# Substitutions in a minibinder against a Bacillales acetyltransferase

Target, the acetyltransferase (possibly one domain of it): MVTVRRARQEDAEKLLLHTRQILHESENMLTVPEEFQATVEEERQWIIDHGRPGNLLMTAWSGEELAGVLNFTRKTRKKISHIGMFGISIKEKYCNQGIGKQLIGTCLEWAKEEPGIEKVCLEVFSHNERGIHLYKKMGFQEEGRRIRHVKNFDGSYSDELLMYVFVK

Starting binder, 81 residues: GPAEEFIRWLLKMIFETGRYSAAEVRRRIEDLTYEEVLEAYKQFKNALVSLLHMDNTELEEEAQMAKQAIEILEKKLEEMQ

In silico complex, binder last:
């Protein structure tokens, strides 16, 4: 049984460990493990900051184990403040269990009700076929592509897809 | 206070105007106390963590400016100890 809820300050250590695990096990992230050197207290502040209007930090739980995270951040410059960007990460053992759909669905329903947000955007590497498939099922469309924008550690290249959906 | 003014100025330079200058950061922190530099350091560490969680290429330049500012503040803290 998986439950989805907003992050709480008490989740800081589990969130930090989740992020470290994702960065270690995934080829789908821009950030590499050595680039992420946050403390538990810094992670707690990040959770606090996502309690502000226009931001969302959702967590998915299998019992007491953190299975997935979605973070949504609204753009702050006035001409683009109708846009929010999200990132999502799900531990490999929990993939293909509908958790991504649950997290994204919650985010889109929230964004629809949140004043001022009209467009939800994301970036995804072209090799992330699972992510792209999910986003398309959730109604996202490609609006741009950055060619050979990522050089993978094995020397291969991936494009970076820019995807969006309107919620208003 | 001086720390708050410095933090607000640097956030504006990195995130709003793009007129960040390492030389200007080094110059401005000379007028700050250890506690003021430490406060700024903590604020910019938090900013970098937030940028890394966003994990997108759109903010790469801001992340690099934040990393450099953090390094400057760290060096100043070491010198003041």
């Amino acid at each position: 049984m998986v439950t989805v809820r907003r992050a709480r300050q008490e989740d800081a250590e589990k969130l930090l460990l989740h992020t470290r695990q994702i960065l270690h096990e995934s080829e789908n992230m821009l950030t590499v493990p050595e680039e992420f050197q946050a403390t538990v207290e810094e992670e707690r502040q990040w959770i606090i900051d996502h309690g502000r209007p226009g931001n969302l930090l959702m967590t998915a739980w299998s019992g007491e184990e953190l299975a997935g995270v979605l973070n949504f951040t609204r753009k702050t410059r006035k001409k683009i403040s109708h846009i929010g960007m999200f990132g999502i990460s799900i531990k490999e053992k929990y993939c293909n269990q509908g958790i991504g759909k649950q997290l994204i669905g919650t985010c889109l329903e929230w964004a629809k009700e949140e004043p001022g947000i009209e467009k939800v955007c994301l970036e995804v590497f072209s090799h992330n076929e699972r992510g792209i498939h999910l986003y398309k099922k959730m109604g996202f469309q490609e609006e741009g592509r950055r060619i050979r924008h990522v050089k993978n550690f094995d020397g291969s290249y991936s494009d970076e897809l820019l995807m969006y959906v309107f919620v208003k | 206070g001086p720390a708050e003014e410095f933090i607000r100025w640097l956030l504006k330079m990195i995130f709003e105007t793009g007129r960040y200058s390492a030389a200007e950061v080094r110059r401005r922190i000379e007028d700050l106390t250890y506690e003021e530099v430490l406060e700024a350091y903590k604020q910019f560490k938090n900013a970098l963590v937030s940028l890394l969680h966003m994990d997108n290429t759109e903010l790469e330049e801001e992340a690099q400016m934040a990393k450099q500012a953090i390094e400057i503040l760290e060096k100043k803290l070491e010198e003041m100890q």

At the modelled site, the binder's third helix lay against target residues including F36, A38, E42, E43 and W46. The following binder loop, residues 55–58, reached a target loop at M29–T31 and strands carrying E123, R146, H149 and E160. All structures and verdicts on binding here came from prediction, with nothing measured. Each mutant was compared with the reference, meaning the best design up to that point.

## The loop after helix 3

The first mutant was N56A/A63Y. Binder N56 had rested against target E123, while A63, in helix 4, had no steady partner. The calculation strongly favored the pair, which became the reference. A56 only grazed target L30 and E123, Y63 brushed target E35, and binder E58 gained contact with target M85. A smaller residue at 56 may have let the loop settle, but neither substitution was tested alone.

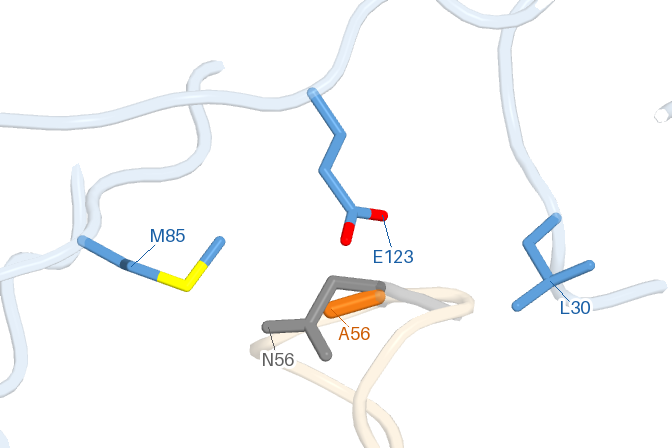
N56A near target L30, M85 and E123, with the old side chain gray, the new one orange and target residues blue. In every panel, a dashed line is a polar contact in that particular model; the description keeps to bonds found in a majority of the models.

T57F replaced a threonine that touched target L30, H149 and E160 and hydrogen-bonded to E123, R146 and E160. It was heavily disfavored. The phenylalanine kept the backbone bond to target E123 and reached F125 and V150 as well, but made none of the side-chain hydrogen bonds. Extra nonpolar contact was apparently a poor exchange for a small hydroxyl group among charged residues.

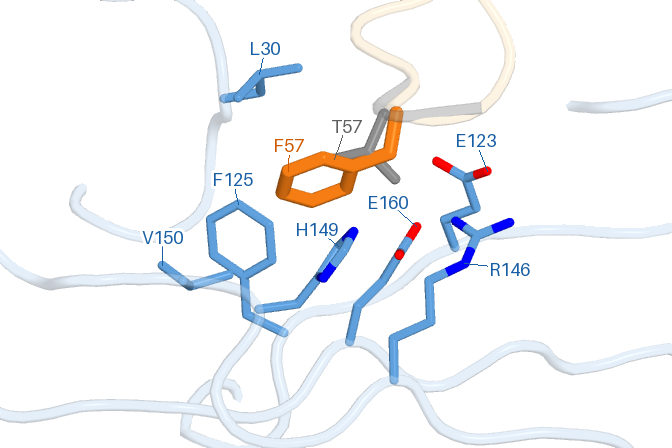
T57F among target L30, E123, F125, R146, H149, V150 and E160.

D55I/T57N changed that threonine together with binder D55, which lay against target M29 and L30 and hydrogen-bonded to the L30 and T31 backbone and the T31 side chain. The calculation disfavored this mutant by a wide margin. It could not place the binder reliably, so there were no new contacts to interpret. Isoleucine cannot accept hydrogen bonds as aspartate does, though either substitution could have been responsible.

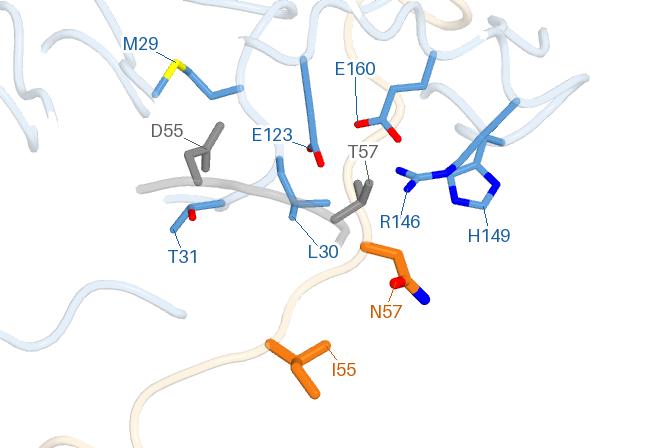
D55I/T57N laid onto the reference pose, with target M29, L30, T31, E123, R146 and E160.

E58S removed a glutamate that formed a salt bridge with target K75, touched M85 and made a backbone hydrogen bond to E123, whose negative charge lay close to its own. This substitution was favored and carried forward. S58 hydrogen-bonded to target E123, while binder T57 lost its side-chain bond to that residue. Relief of charge repulsion may have outweighed the lost salt bridge, at least in this background.

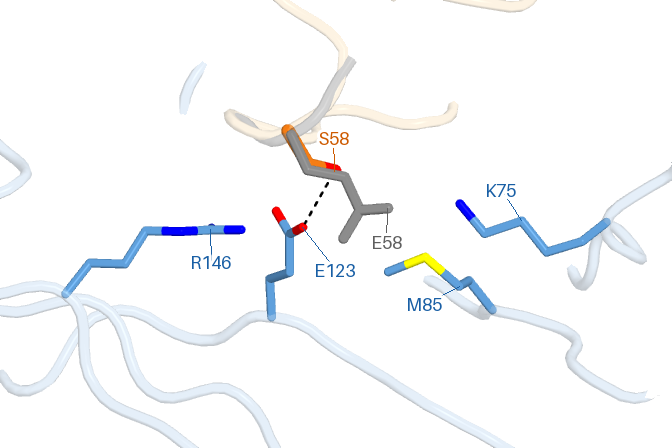
E58S beside target K75, M85, E123 and R146.

## Helix 3 and its junction with the loop

At the end of helix 3, M54H altered a residue that leaned on target T73. The calculation disfavored it. Histidine still touched T73, so the contacts did not explain the difference; a flexible, nonpolar methionine may simply have fitted better than a polar ring.

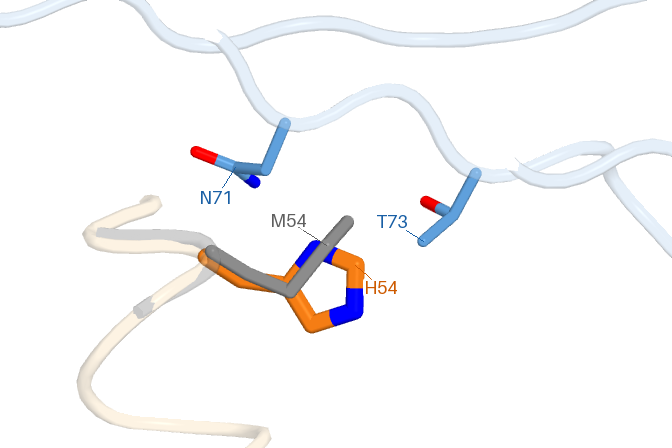
M54H next to target N71 and T73.

S50V/D55Y/T57E combined a change at binder S50, which skimmed target W46, with replacement of the aspartate bonded to target L30 and T31 and the threonine bonded to target R146 and E160. The mutant was strongly disfavored, and no dependable pose emerged. Losing the aspartate's bonds or bringing another carboxylate toward target E123 and E160 could each have hurt.

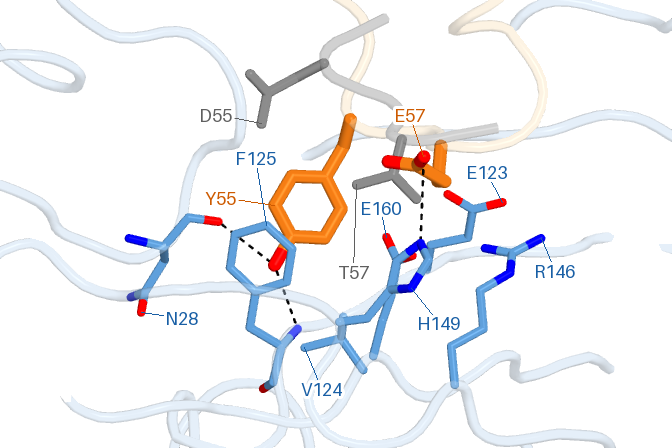
D55Y and T57E with target N28, E123, F125, R146, H149 and E160.

V49I added one carbon to a side chain that met target A38 and W46. The calculation was essentially indifferent, and valine stayed. Isoleucine retained only the A38 contact, suggesting that the extra bulk was tolerated but had nothing useful to fill.

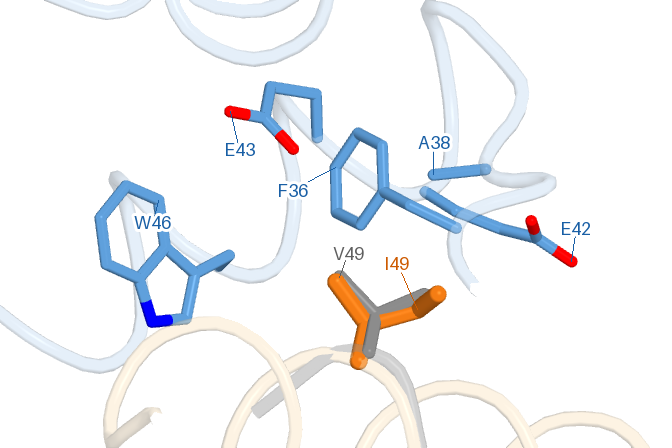
V49I among target F36, A38, E42, E43 and W46.

D55Y/T57M again replaced the side chains bonded to target L30 and T31 and to target R146 and E160, this time leaving binder S50 alone. It was sharply disfavored. The binder's placement was again uncertain, showing that changes at these two loop positions could suffice to unsettle the model, plausibly by removing both sets of hydrogen bonds.

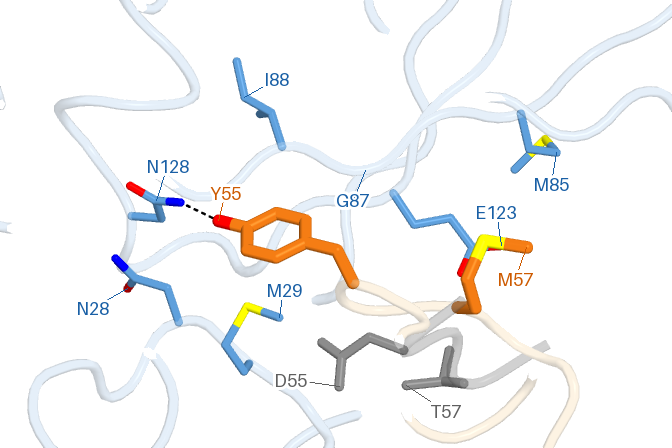
D55Y/T57M with target N28, M29, M85, G87, I88, E123 and N128.

## Outlying positions and the middle of the loop

In E16G/T57S, the old glutamate in helix 1 had bonded to target R77 through its backbone, and the threonine had sat against target L30, H149 and E160. The pair was neither favored nor disfavored, and was not kept. G16 preserved the backbone bond, which needs no side chain. S57 lost the threonine's packing and its bond to target R146, but hydrogen-bonded to H149 and E160 and kept the backbone bond to E123. A small hydroxyl residue seemed to meet the main need at 57.

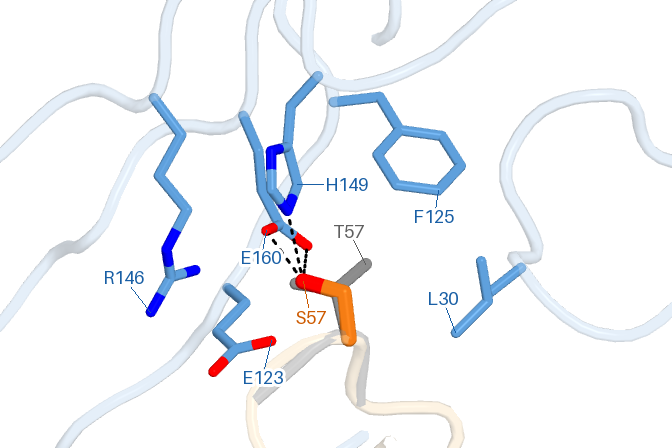
T57S amid target L30, E123, F125, R146, H149 and E160.

S21D changed a residue in another binder loop that had no consistent contact with the target. The calculation favored it, and it joined the reference. Aspartate made no steady contact either, so the interface offered no explanation. An effect on the binder's own loop or overall charge was possible.

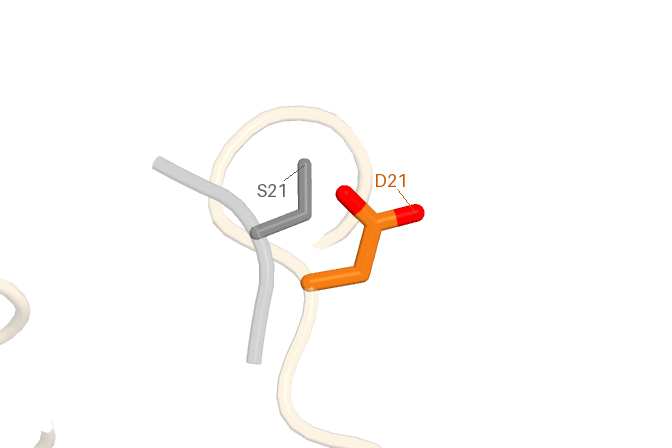
S21D, with no target residue near enough to be drawn.

T57Y put an aromatic side chain in place of the threonine, which in this reference bonded to target E123, R146 and E160. It was disfavored by a large margin. Tyrosine touched target H149 and E160 and kept the backbone bond to E123, and binder S58 gained a similar bond, but the side-chain bonds at 57 vanished. A hydroxyl probably helped only when held close to the backbone, as in threonine or serine.

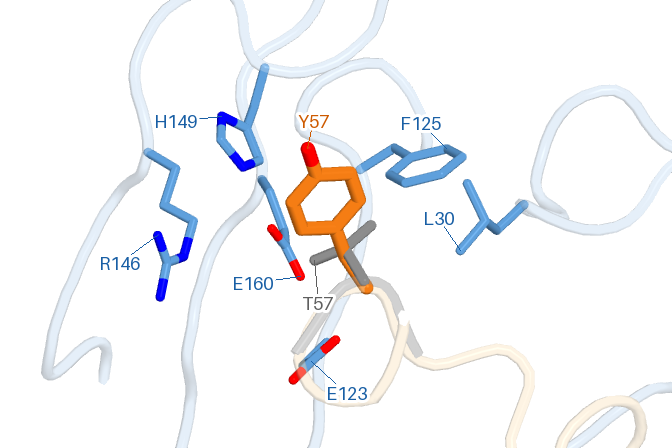
T57Y with target L30, E123, F125, R146, H149 and E160.

A56R placed a long, positive side chain where alanine had lightly touched target L30 and E123. The calculation disfavored the change. Arginine contacted target M85 and E123 and hydrogen-bonded to the M85 backbone, but neighboring binder T57 lost its backbone bond to target E123 and its bond to R146. The new contacts seemed to come at the expense of the loop's seating.

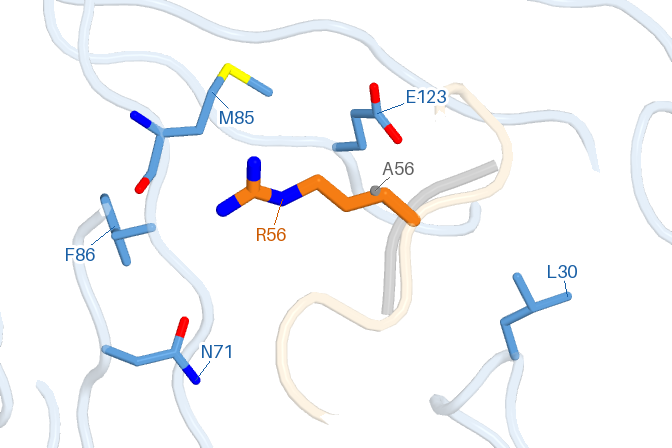
A56R near target L30, N71, M85, F86 and E123.

## Along helix 3 and the flanks of the loop

F44I/S50A/I70V involved two binder residues without steady target contacts, F44 and I70, plus S50, which grazed target W46 and H50. The triple mutant was favored and became the reference. I44 and V70 still had no steady partners, and A50 brushed only W46. Binder K45 gained a hydrogen bond to the target Q37 backbone, while binder E16 lost some contact with target R77. A subtle shift in helix packing was conceivable, but no single substitution could be credited.

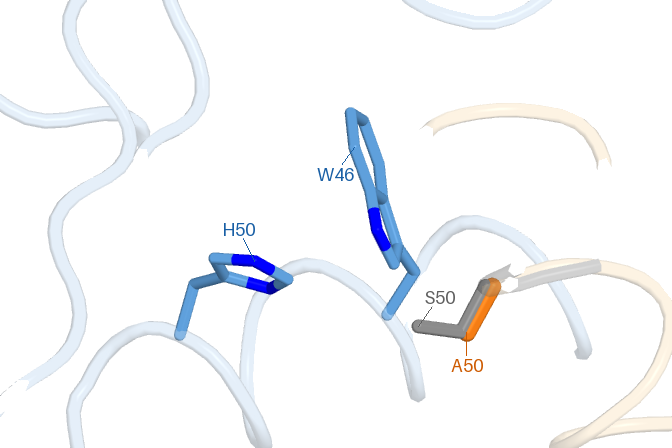
S50A beside target W46 and H50.

L52F/S58A changed the leucine lying against target E35 and F36 and the serine bonded to target E123. The calculation strongly disfavored the combination. F52 kept the same partners, and A58 bonded to E123 only through its backbone. Binder H53 gained a backbone bond to target N71, while binder V49 lost contact with target E42. The larger ring may have displaced the helix, or the missing hydroxyl may have mattered.

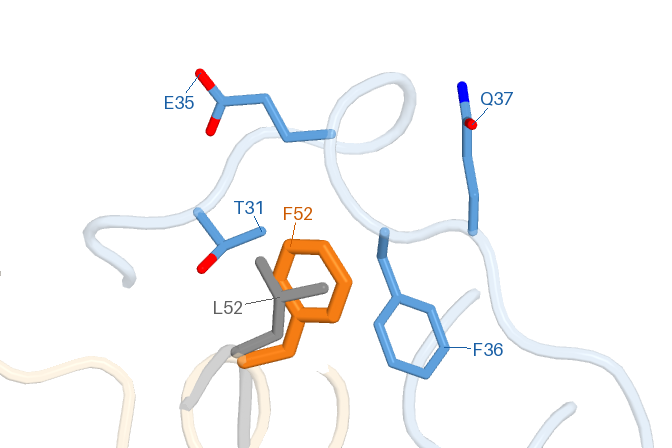
L52F against target T31, E35, F36 and Q37.

S58E exchanged the serine bonded to target E123 for the original glutamate. The calculation had no clear preference, so serine remained. Glutamate recovered its salt bridge to target K75, its M85 contact and its backbone bond to E123, along with the nearby like charge. Those effects apparently balanced here, so serine's earlier advantage may have depended on the surrounding sequence.

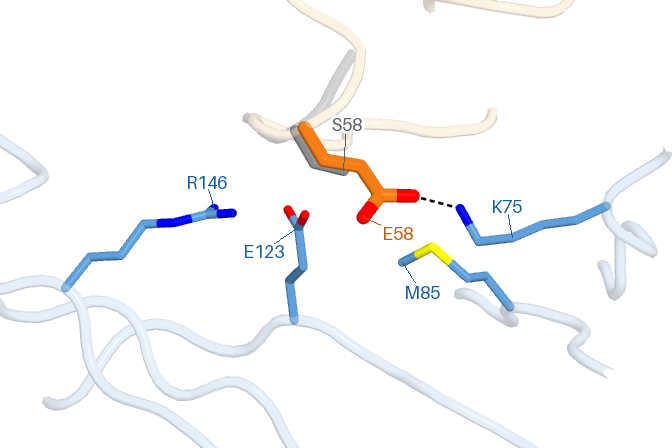
S58E near target K75, M85, E123 and R146.

K45Y/H53V altered two helix 3 residues. K45 had bonded to the target Q37 backbone and formed a salt bridge with E42, while H53 had nestled among target T19, F36 and W46 and hydrogen-bonded to E43. This mutant was heavily disfavored and yielded no trustworthy pose. Tyrosine lacks lysine's charge, and valine lacks histidine's ring and nitrogens, so either loss could have spoiled the match to this acidic helix.

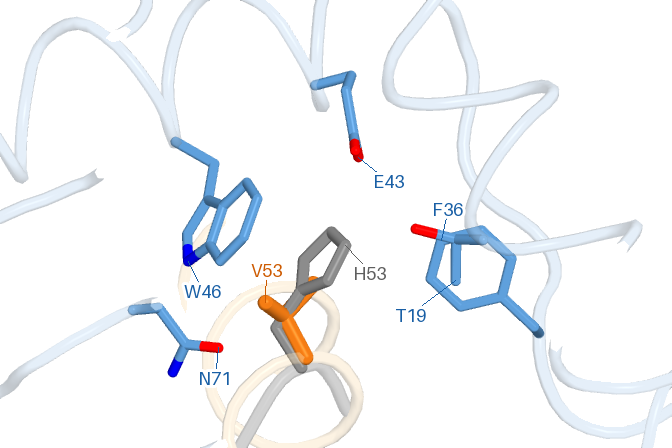
H53V laid onto the reference pose, with target T19, F36, E43, W46 and N71.

D55M changed only the aspartate that touched target M29 and hydrogen-bonded to L30 and T31. It was disfavored by the calculation. Methionine made nonpolar contacts with target L23, M29 and T31, and binder L52 gained a backbone bond to T31, but the aspartate's hydrogen bonds were gone. This target loop probably suited a short acceptor better than a greasy chain.

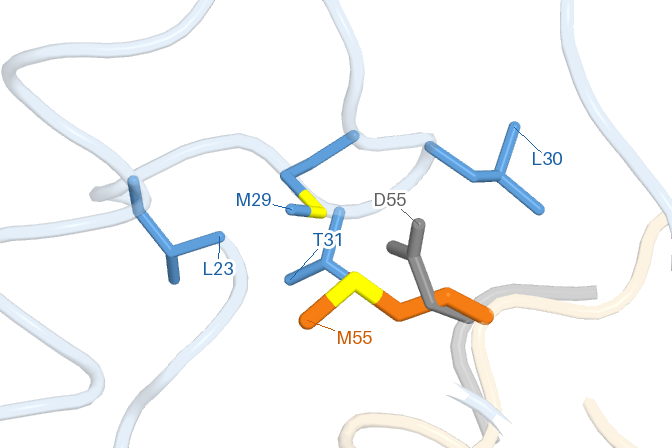
D55M beside target L23, M29, L30 and T31.

E16Y/L52K/Y63H spanned three helices. E16 had made its backbone bond to target R77, L52 had rested on target E35 and F36, and Y63 had skimmed E35. The calculation disfavored the set strongly. Y16 kept its backbone bond, touched target T76 and R77 and hydrogen-bonded to T76, while K52 kept leucine's partners and added a bond to the E35 backbone. H63 had no steady contact, and binder V49 lost touch with target E42. That loss had also accompanied L52F/S58A, hinting that leucine helped seat the helix, though position 52 was never changed alone.

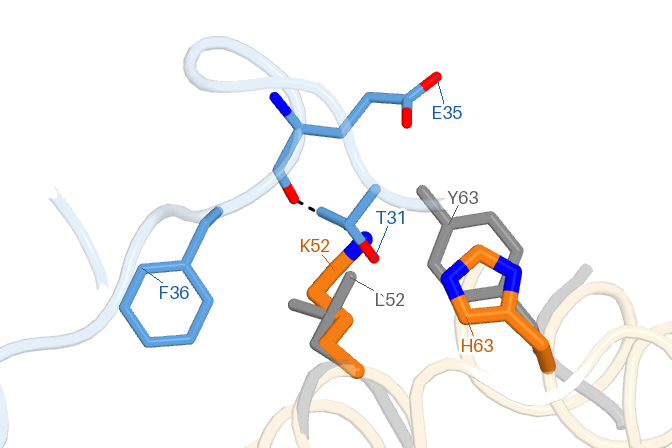
L52K and Y63H with target T31, E35 and F36.

## The interface as a whole

The best design overall carried S21D/F44I/S50A/N56A/E58S/A63Y/I70V. The calculation favored it greatly over the start, and its interface was predicted with confidence.

Its sequence: GPAEEFIRWLLKMIFETGRYDAAEVRRRIEDLTYEEVLEAYKQIKNALVALLHMDATSLEEEYQMAKQAVEILEKKLEEMQ

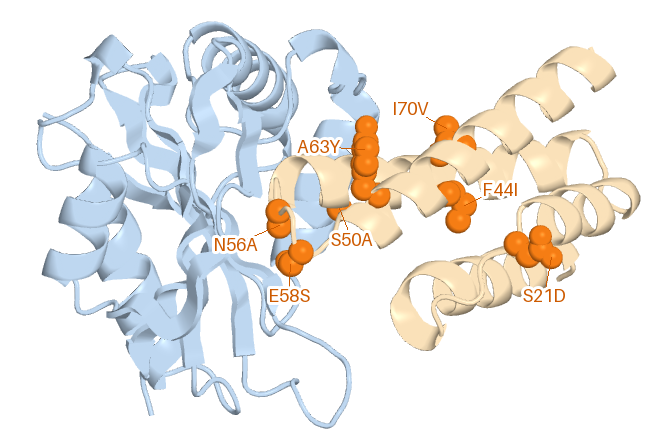
The final complex, with the target pale blue, the binder pale orange and side chains that differ from the start as orange spheres.

The predictions favored a binder loop of short side chains with well-placed hydrogen bonds. That meant aspartate at 55 for target L30 and T31, a small residue at 56, and threonine at 57 for target E123, R146 and E160, with serine apparently tolerated. At 58, serine did at least as well as glutamate.

On helix 3, the favored designs kept K45 facing target E42, valine at 49 against target A38 (isoleucine did about as well), L52 against target E35 and F36, H53 bonded to target E43 beside the aromatic residues, and M54 against target T73. The evidence for 45, 52 and 53 came only from combined substitutions. Positions without steady target contact could matter too, as S21D showed.

The calculation argued against aromatic residues at 57, arginine at 56, histidine at 54, methionine at 55, and the tested replacements of 55 and 57 together. Reaching more of the target did not compensate for giving up the hydrogen bonds of those two loop residues.